# Editing a nanobody against 3-hydroxyacyl-[acyl-carrier-protein] dehydratase

The target is 3-hydroxyacyl-[acyl-carrier-protein] dehydratase from a Gemmatimonadota bacterium.

Target sequence: MLLVDRITEYEAGRRIVGIKNVTINEPFFQGHYPGHPVMPGVLVIEAMAQVGGLLLMDQIENCEDKVVYFMSLDNVKWRRPITPGDTIVFELELTKYRRQVCKMRGCAYVEGKLAAEADLMARIVDR

Starting nanobody, numbered sequentially along the chain: DVQLQASGGGSVQAGGSLRLSCVASQNISIFLMLGWYRQVPGSQRERVALIIDEIITYAGSVEGRFTISRDNAKNSIYLQMNNLKPEDSAVYYCRAASGKAYWGQGTQVTVSS

Structure prediction before any mutation:
């Protein structure tokens, strides 16, 4: 499920910025939590990874089908709850790219304040 | 799954023009990344032109000569190639991506001097 609404900045091989508007109608608020809708933290990281994935897809050097497979998350911190009406700004930077392994630093901001962050490691593999 | 059908390649003399088209089997408005890539035998595919949301970027070797565009109503991505050079000869591939990437079948462009 695509969680990214727009891409607002792009520097090939280096950096990408995307956004997600969070609305009350999103299916992940059903039961999470009654009377207190909060976006699940794992979905914040999933959206972050989707933004970073676009940057990595542009780095594919091979003509065959390739997919980005995120292998690990490190230094994951959820600093603020994200609720309906928020706009999340995702900022992803490529920190290492060697052959089939990529590392990125990701940050998610709401109203200019850091809400979540993670270090992501991915592999680019054949389908 | 999404299918992409690329067409419009052919042979042209240097200085000429070609327009490539790529038709998607689904609404292309759902893709955040649309692009054209090219490949010469024995080399890696290289980016020619890219639309990411509303940001357009070109490889330096084609900037000012090539124009990428999209028509959401026709589910189509285009590459207008003007002032073609022999160095532009390659197989051209269209691509669409969001969480997953899809490639079109290539279309050959051959530019003779």
């Amino acid at each position: 499920m695509l969680l990214v609404d727009r891409i607002t900045e792009y520097e090939a091989g280096r950096r990408i910025v995307g956004i997600k508007n969070v609305t009350i109608n999103e299916p992940f608020f059903q039961g999470h939590y009654p009377g207190h809708p909060v976006m699940p933290g794992v979905l914040v990281i999933e959206a972050m990874a989707q933004v970073g994935g676009l940057l990595l897809m542009d780095q594919i050097e091979n003509c065959e089908d390739k997919v980005v497979y995120f292998m690990s998350l490190d230094n994951v911190k959820w600093r603020r709850p994200i609720t309906p009406g928020d706009t999340i700004v995702f900022e992803l930077e490529l920190t290492k790219y060697r052959r089939q392994v990529c590392k990125m630093r990701g940050c998610a901001y709401v109203e200019g304040k850091l809400a979540a962050e993670a270090d992501l490691m991915a592999r680019i593999v054949d389908r | 799954d999404v299918q992409l059908q690329a067409s419009g390649g052919g042979s042209v003399q240097a200085g000429g023009s070609l327009r490539l088209s790529c038709v998607a089997s689904q609404n292309i408005s759902i893709f955040l990344m649309l692009g054209w890539y090219r490949q010469v035998p024995g080399s890696q595919r290289e980016r020619v032109a890219l639309i990411i949301d509303e940001i357009i970027t070109y490889a330096g070797s084609v900037e000012g000569r090539f124009t990428i565009s999209r028509d959401n109503a026709k589910n189509s991505i285009y590459l207008q190639m003007n002032n073609l050079k022999p160095e532009d000869s390659a197989v051209y591939y269209c691509r669409a991506a969001s969480g997953k990437a899809y490639w079109g079948q290539g279309t050959q462009v051959t530019v003779s001097s």

All structures and effects on binding described here are computed predictions, not measurements.

## Step 1: R95L

Q: What does R95L do to the binder's predicted hold on the target?

A: Very little, so the starting design remains the reference, the best design so far. In CDR3, R95 lies against target M57 and hydrogen-bonds to its backbone. Leucine keeps the packing but cannot make that bond. Binder Y37 and A101 also settle against M57, which may compensate, while binder D53 stops packing on target I7.

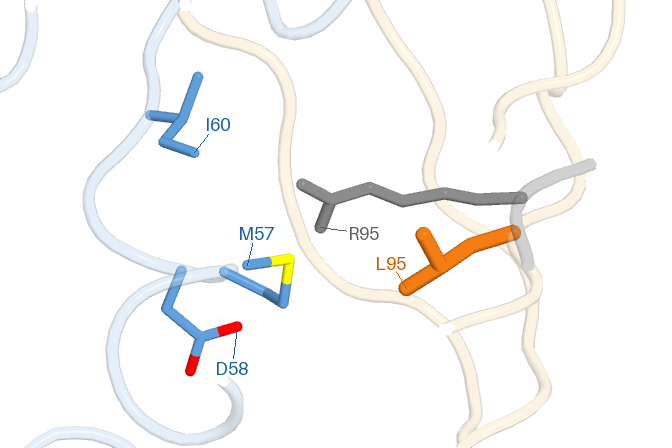
R95L near target M57, D58 and I60, with the old side chain gray, the new one orange and target residues blue. Dashes in these pictures mark polar contacts in a single prediction; only those that persist from model to model count as bonds in the text.

## Step 2: E54Q

Q: Suppose E54Q were present. Would the nanobody be a poorer binder?

A: No, it is predicted to be about as good, and the reference stands. E54, in CDR2, only grazes target R6. Glutamine gives up the negative charge and forms a hydrogen bond to that arginine, but the new bond brings no evident benefit.

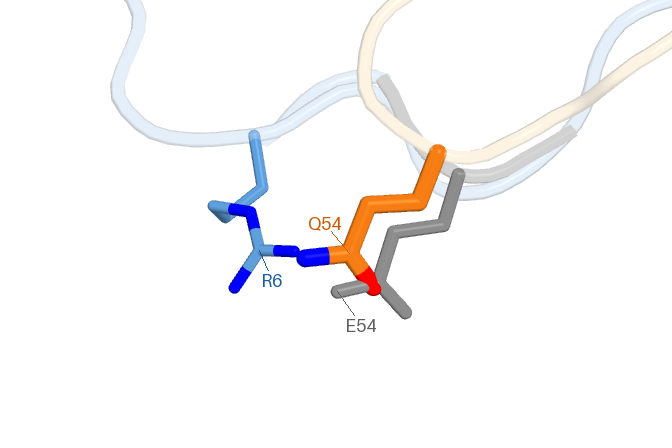
E54Q beside target R6.

## Step 3: I55V

Q: If I55V were adopted, would it be worth keeping for binding?

A: No, predicted binding falls sharply. I55, in CDR2, rests on T8 and E9 in a target strand. Valine is only one carbon smaller, yet the complex can no longer be modelled reliably. Lost reach may matter, though there are no trustworthy new contacts to confirm it.

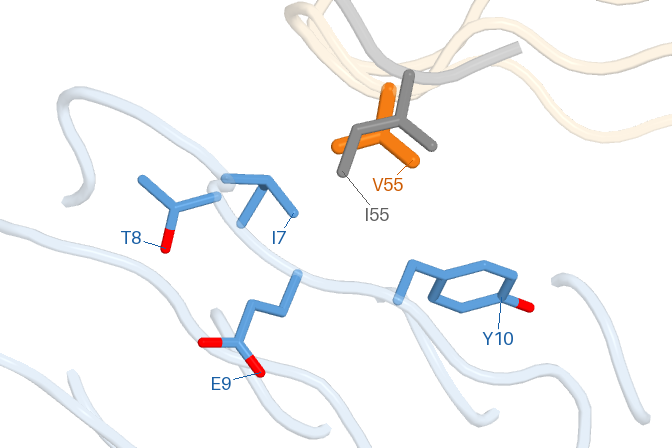
I55V with target I7, T8, E9 and Y10.

## Step 4: E54W

Q: Does the E54W variant bind the target more tightly than the reference?

A: No, its predicted binding is far weaker, and the edit is dropped. Where glutamate just brushed target R6, tryptophan leaves the binder without a dependable placement. The large ring may be hard to accommodate in CDR2, but that is an inference.

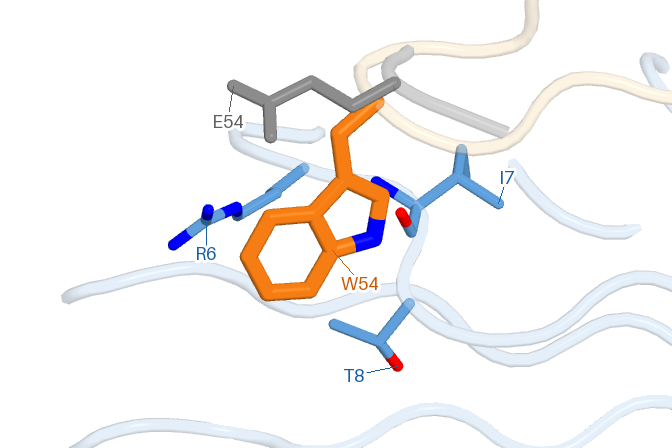
E54W with target R6, I7 and T8.

## Step 5: M33V

Q: What consequence does M33V have for binding?

A: Binding is predicted to become much weaker, so methionine stays. M33, in CDR1, packs against L54 in a target helix. With valine, no convincing arrangement of the complex emerges. A short, branched side chain may be unable to fill the space that a long, flexible one does.

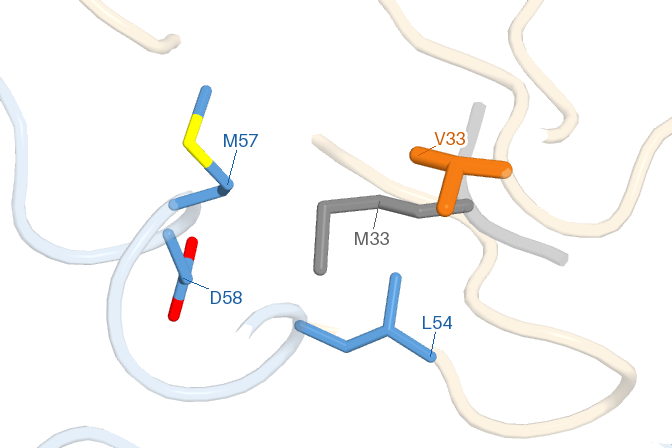
M33V with target L54, M57 and D58.

## Step 6: G99V

Q: With G99V in place, would the nanobody bind more poorly?

A: No, it is predicted to bind better, and this variant becomes the reference. G99, in CDR3, has no side chain and hardly meets target M57. Valine supplies a compact nonpolar group that packs on target L2 and Q50. Binder K100 also no longer sits close to the like charge of target R127. Both the added packing and the reduced repulsion could contribute.

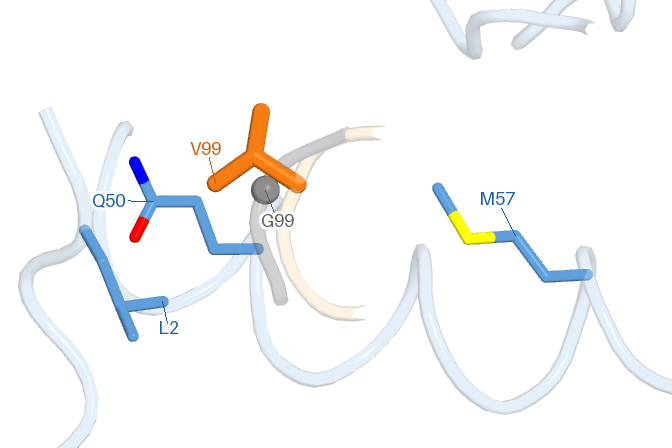
G99V with target L2, Q50 and M57.

## Step 7: I55L

Q: Would I55L be worth keeping for the sake of binding?

A: No, modelled binding declines steeply. Leucine still lies on target T8 and E9, and binder M33 gains contact with target Y10. However, binder D53 loses both its packing on target I7 and its hydrogen bond to that residue's backbone. Moving the side chain's branch point seems to disturb a nearby part of CDR2.

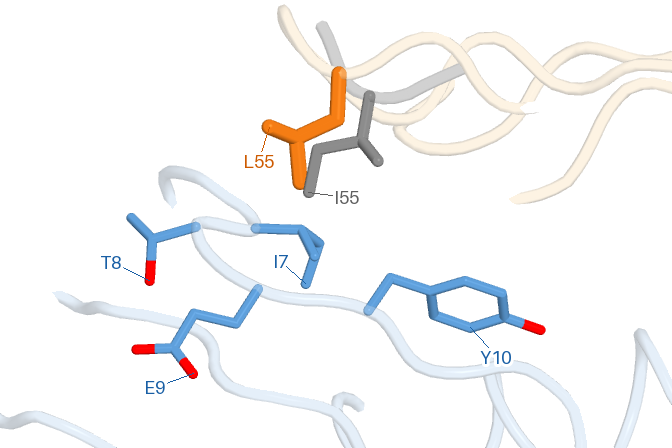
I55L with target I7, T8, E9 and Y10.

## Step 8: T57I

Q: Is the T57I variant a tighter binder than the reference?

A: Yes, it is predicted to bind more tightly, and it becomes the reference, carrying G99V + T57I. T57, in CDR2, makes no lasting contact with the target. Isoleucine reaches target Y10, which binder L50 and I52 also touch. Replacing a hydroxyl with more hydrocarbon plausibly extends the nonpolar cover over this aromatic ring.

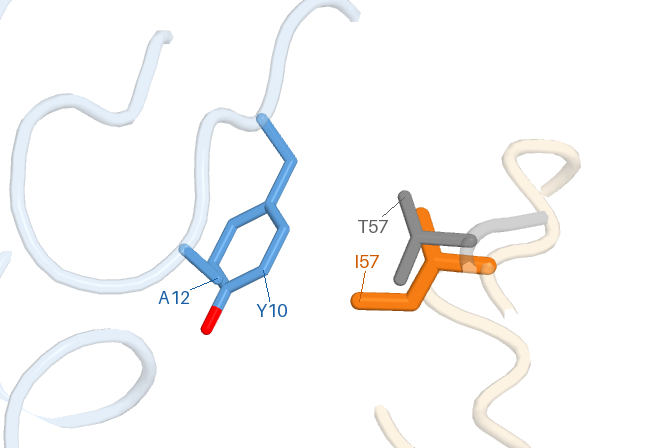
T57I with target Y10 and A12.

## Step 9: I55L

Q: What does I55L do to binding now that the binder carries I57?

A: Predicted binding is again much weaker, and isoleucine is retained. I55 spans target T8 and E9, whereas leucine now touches only E9. Binder D53 once more loses its packing on target I7. These side chains are isomers, so shape appears to matter beyond hydrophobicity alone.

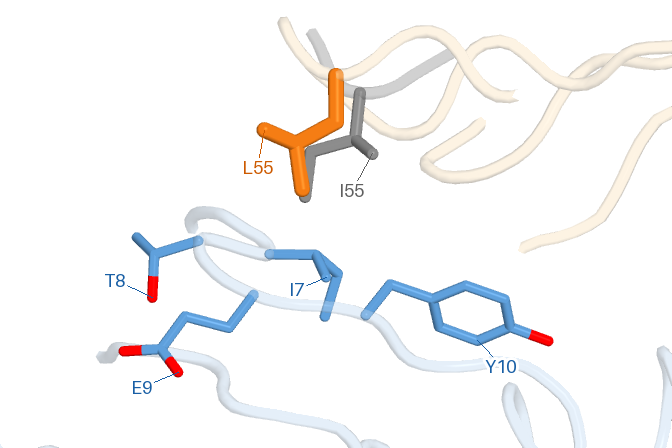
I55L, on the binder carrying I57, with target I7, T8, E9 and Y10.

## Step 10: Y102R

Q: Suppose the binder carried Y102R. Would its binding suffer?

A: No, it is expected to be about as good as before, and the reference is unchanged. Neither tyrosine nor arginine at this CDR3 position holds a steady contact with the target, which probably explains why so different a side chain matters so little.

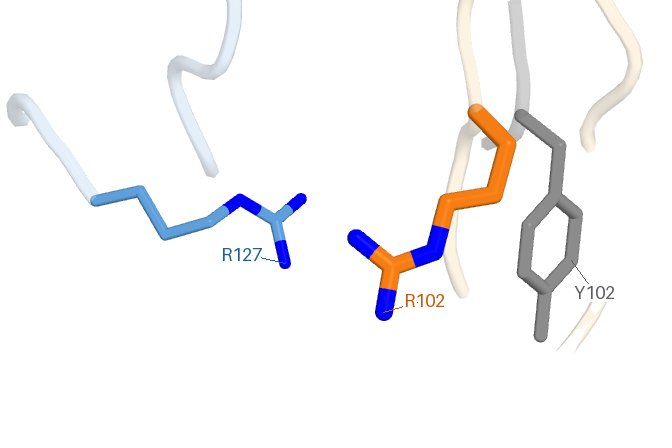
Y102R with target R127.

## Step 11: E54R

Q: If E54R were adopted, would binding justify keeping it?

A: Not especially; predicted binding barely changes, so glutamate stays. In the current reference, binder E54 forms a salt bridge with target R6. Arginine packs against R6 instead, bringing like charges together, while binder W103 gains contact with target E64. The salt bridge appears dispensable, or the new packing offsets its loss.

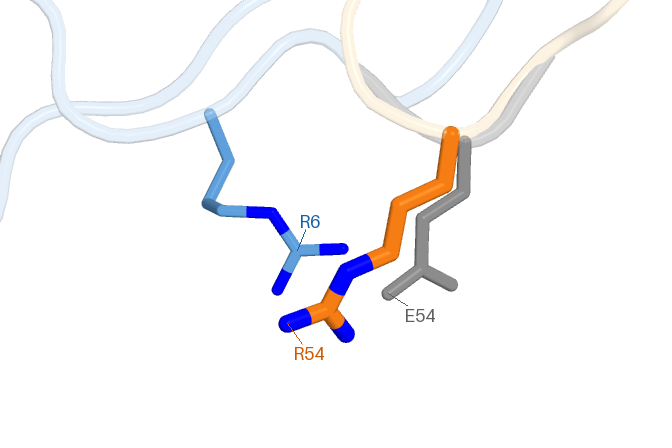
E54R beside target R6.

## Step 12: E54K

Q: Does the E54K variant hold the target more tightly than the reference?

A: No, computed binding is essentially unchanged, and the edit is not taken up. Lysine also trades the salt bridge for packing against the positively charged target R6, this time with no gain elsewhere. Together with glutamine and arginine, it suggests that charge matters little at binder position 54.

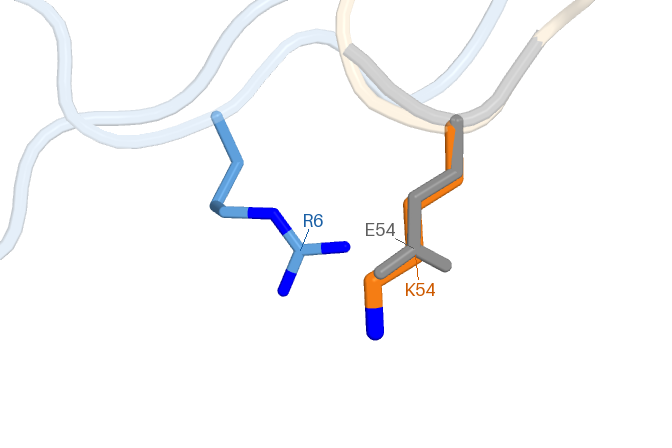
E54K beside target R6.

## Step 13: D53E

Q: How does D53E affect binding to the target?

A: It greatly weakens predicted binding and is set aside. D53, in CDR2, packs on target R6 and I7, forms a salt bridge with R6 and hydrogen-bonds to the I7 backbone. Glutamate retains only the packing on R6. Binder E54 loses its salt bridge too, and binder L32 leaves target L2, although binder M33 picks up target Y10. The charge is the same, so the extra methylene probably misplaces the carboxylate.

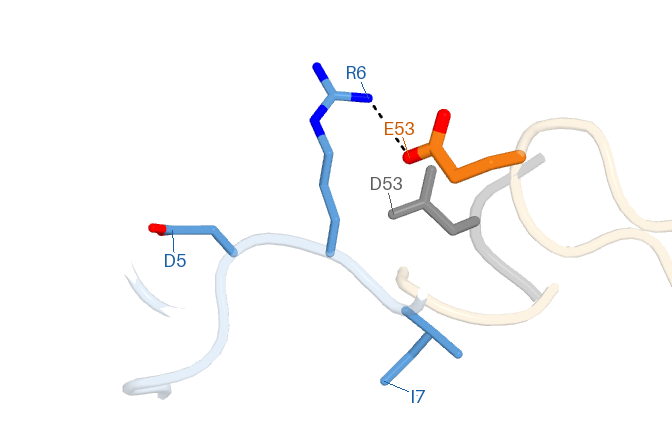
D53E with target D5, R6 and I7.

## Step 14: V99R

Q: Suppose V99R were introduced. Would this be a poorer binder?

A: Yes, it is predicted to be poorer, so valine stays. In this reference, V99 packs on target L2. Arginine touches target M1, L2 and Q50 and forms a salt bridge with target E46, while binder M33 gains target D58. These added contacts do not explain the decline. Confining a long, charged side chain may cost more than it returns.

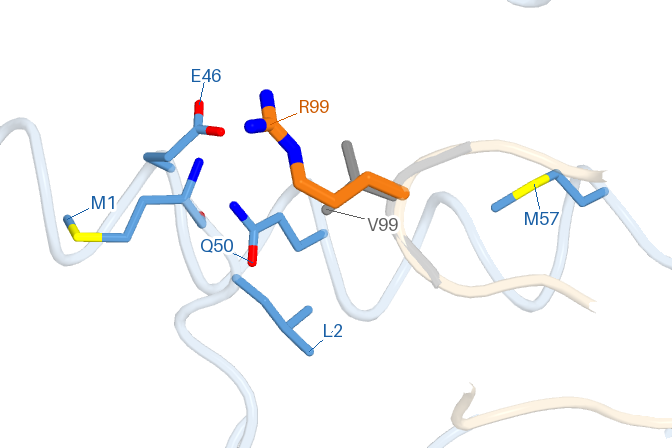
V99R with target M1, L2, E46, Q50 and M57.

## Step 15: R95L

Q: On the present reference, would R95L be worth keeping?

A: No, predicted binding declines with it. Arginine packs on target M57 and bonds to its backbone, while leucine now makes no stable target contact. Binder L32 also loses target L2. In step 1, leucine kept the M57 packing and had help from other residues, so the cost of this edit seems to depend on its surroundings.

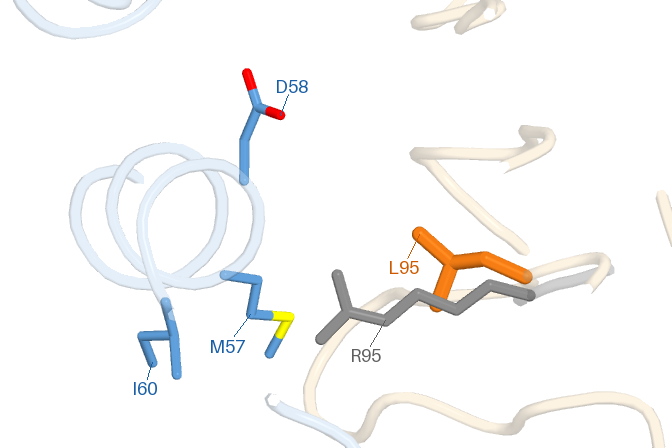
R95L, on the binder carrying I57 and V99, with target M57, D58 and I60.

## Step 16: L32T

Q: Does the L32T variant bind more tightly than the reference?

A: No, modelled binding is weaker, and leucine is kept. L32, in CDR1, covers the nonpolar target residues L2, V4 and L54. The smaller, more polar threonine reaches only L54. Binder V99 loses L2, and binder D53 loses its R6 salt bridge and I7 packing. New contacts from binder M33, Q44 and I55 apparently cannot make up for this.

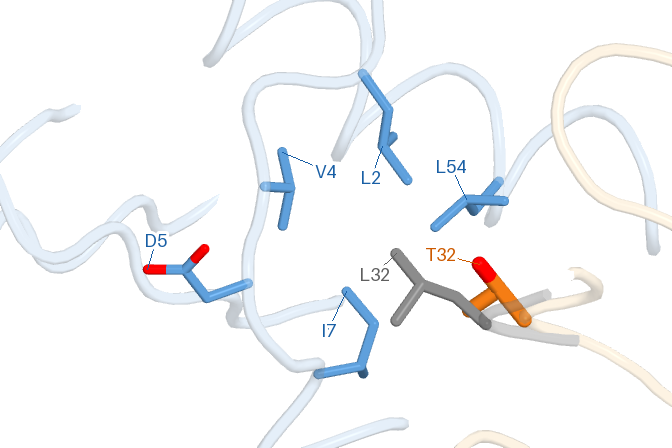
L32T with target L2, V4, D5, I7 and L54.

## Step 17: I55S

Q: What is the consequence of I55S for binding?

A: Binding is predicted to weaken, though less than with valine or leucine, and the reference holds. Serine gives up isoleucine's packing on target T8 and E9. Binder D53 loses its bond to the target I7 backbone, while binder M33 gains target Y10. The contacts do not reveal why serine costs less than the closer substitutes.

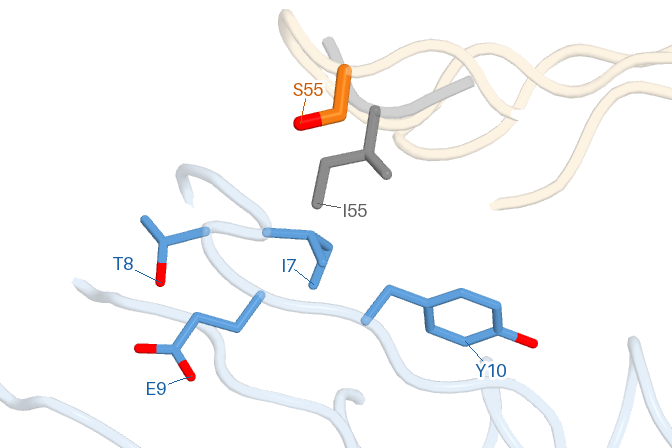
I55S with target I7, T8, E9 and Y10.

## Step 18: M33W

Q: If M33W were present, would the nanobody be a poorer binder?

A: Yes, a far poorer one by prediction, so the edit is discarded. Methionine packs on target L54. Tryptophan touches target Y10 and D58 as well, but binder L32 loses its own contact with L54. The rigid ring may crowd its neighbor. Since valine also fares badly, this site seems to favor methionine's size and flexibility.

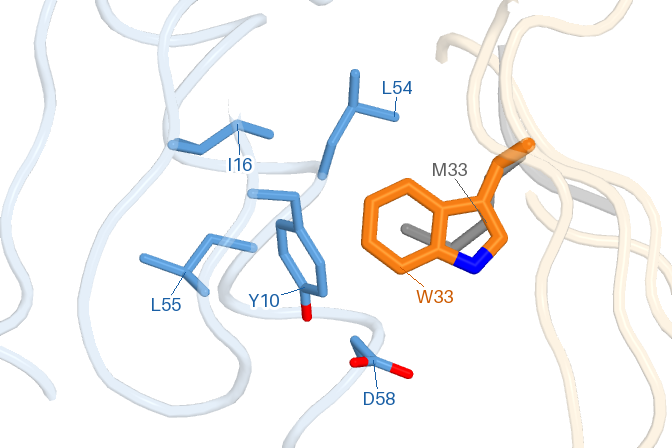
M33W with target Y10, I16, L54, L55 and D58.

## Step 19: D53F

Q: If D53F were adopted, would it earn its place?

A: No, predicted binding drops sharply. Phenylalanine spreads over target V4, D5, R6, I7 and L54, but can form neither aspartate's salt bridge nor its hydrogen bond. Binder M33 and I55 gain contacts, while binder L32 loses target V4 and binder V99 loses target L2. As with glutamate, the lost polar interactions are a likely cause.

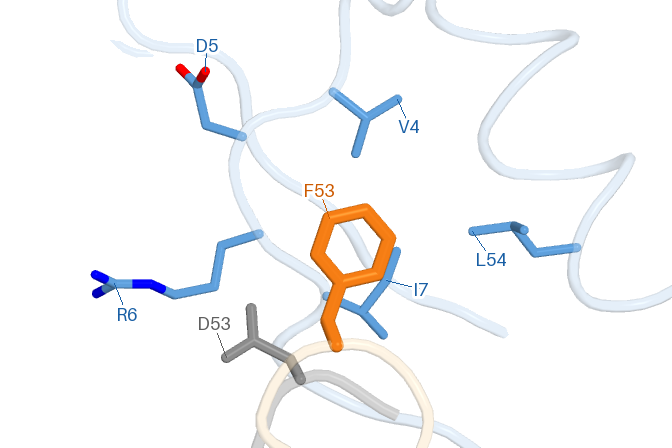
D53F with target V4, D5, R6, I7 and L54.

## What this target wants from a binder

The best design carries G99V + T57I. It is predicted to bind far better than the starting nanobody, with moderate confidence in the modelled interface.

Final sequence: DVQLQASGGGSVQAGGSLRLSCVASQNISIFLMLGWYRQVPGSQRERVALIIDEIIIYAGSVEGRFTISRDNAKNSIYLQMNNLKPEDSAVYYCRAASVKAYWGQGTQVTVSS

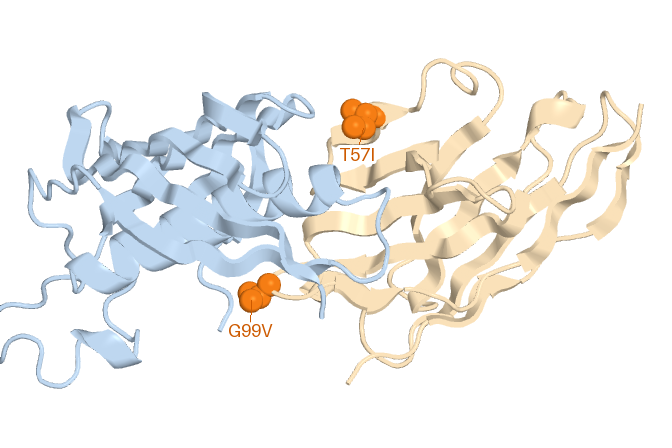
The final complex, with the target pale blue, the binder pale orange and side chains that differ from the start as orange spheres.

Along the target strand from R6 to Y10, the predictions favor a closely fitted CDR2. That means aspartate at binder position 53, pairing with target R6 and the I7 backbone, and isoleucine at 55, resting on target T8 and E9. Binder L50, I52 and I57 give target Y10 a nonpolar cover.

Over target L2, V4 and L54, they favor medium-sized or compact hydrophobic side chains: binder L32, M33 and V99. Arginine is preferred at binder position 95, where it bonds to the target M57 backbone. Framework R45 and R47 form salt bridges with target E64 and D58, though their importance is untested. Binder position 102 tolerates arginine, and position 54 tolerates neutral glutamine and either charge.

The predictions argue against bulky aromatics at binder positions 33, 53 and 54, smaller side chains at 32 and 33, arginine at 99, and even conservative swaps at 53 and 55. They favor adding modest nonpolar packing where the binder makes little contact, while leaving the fitted contacts intact.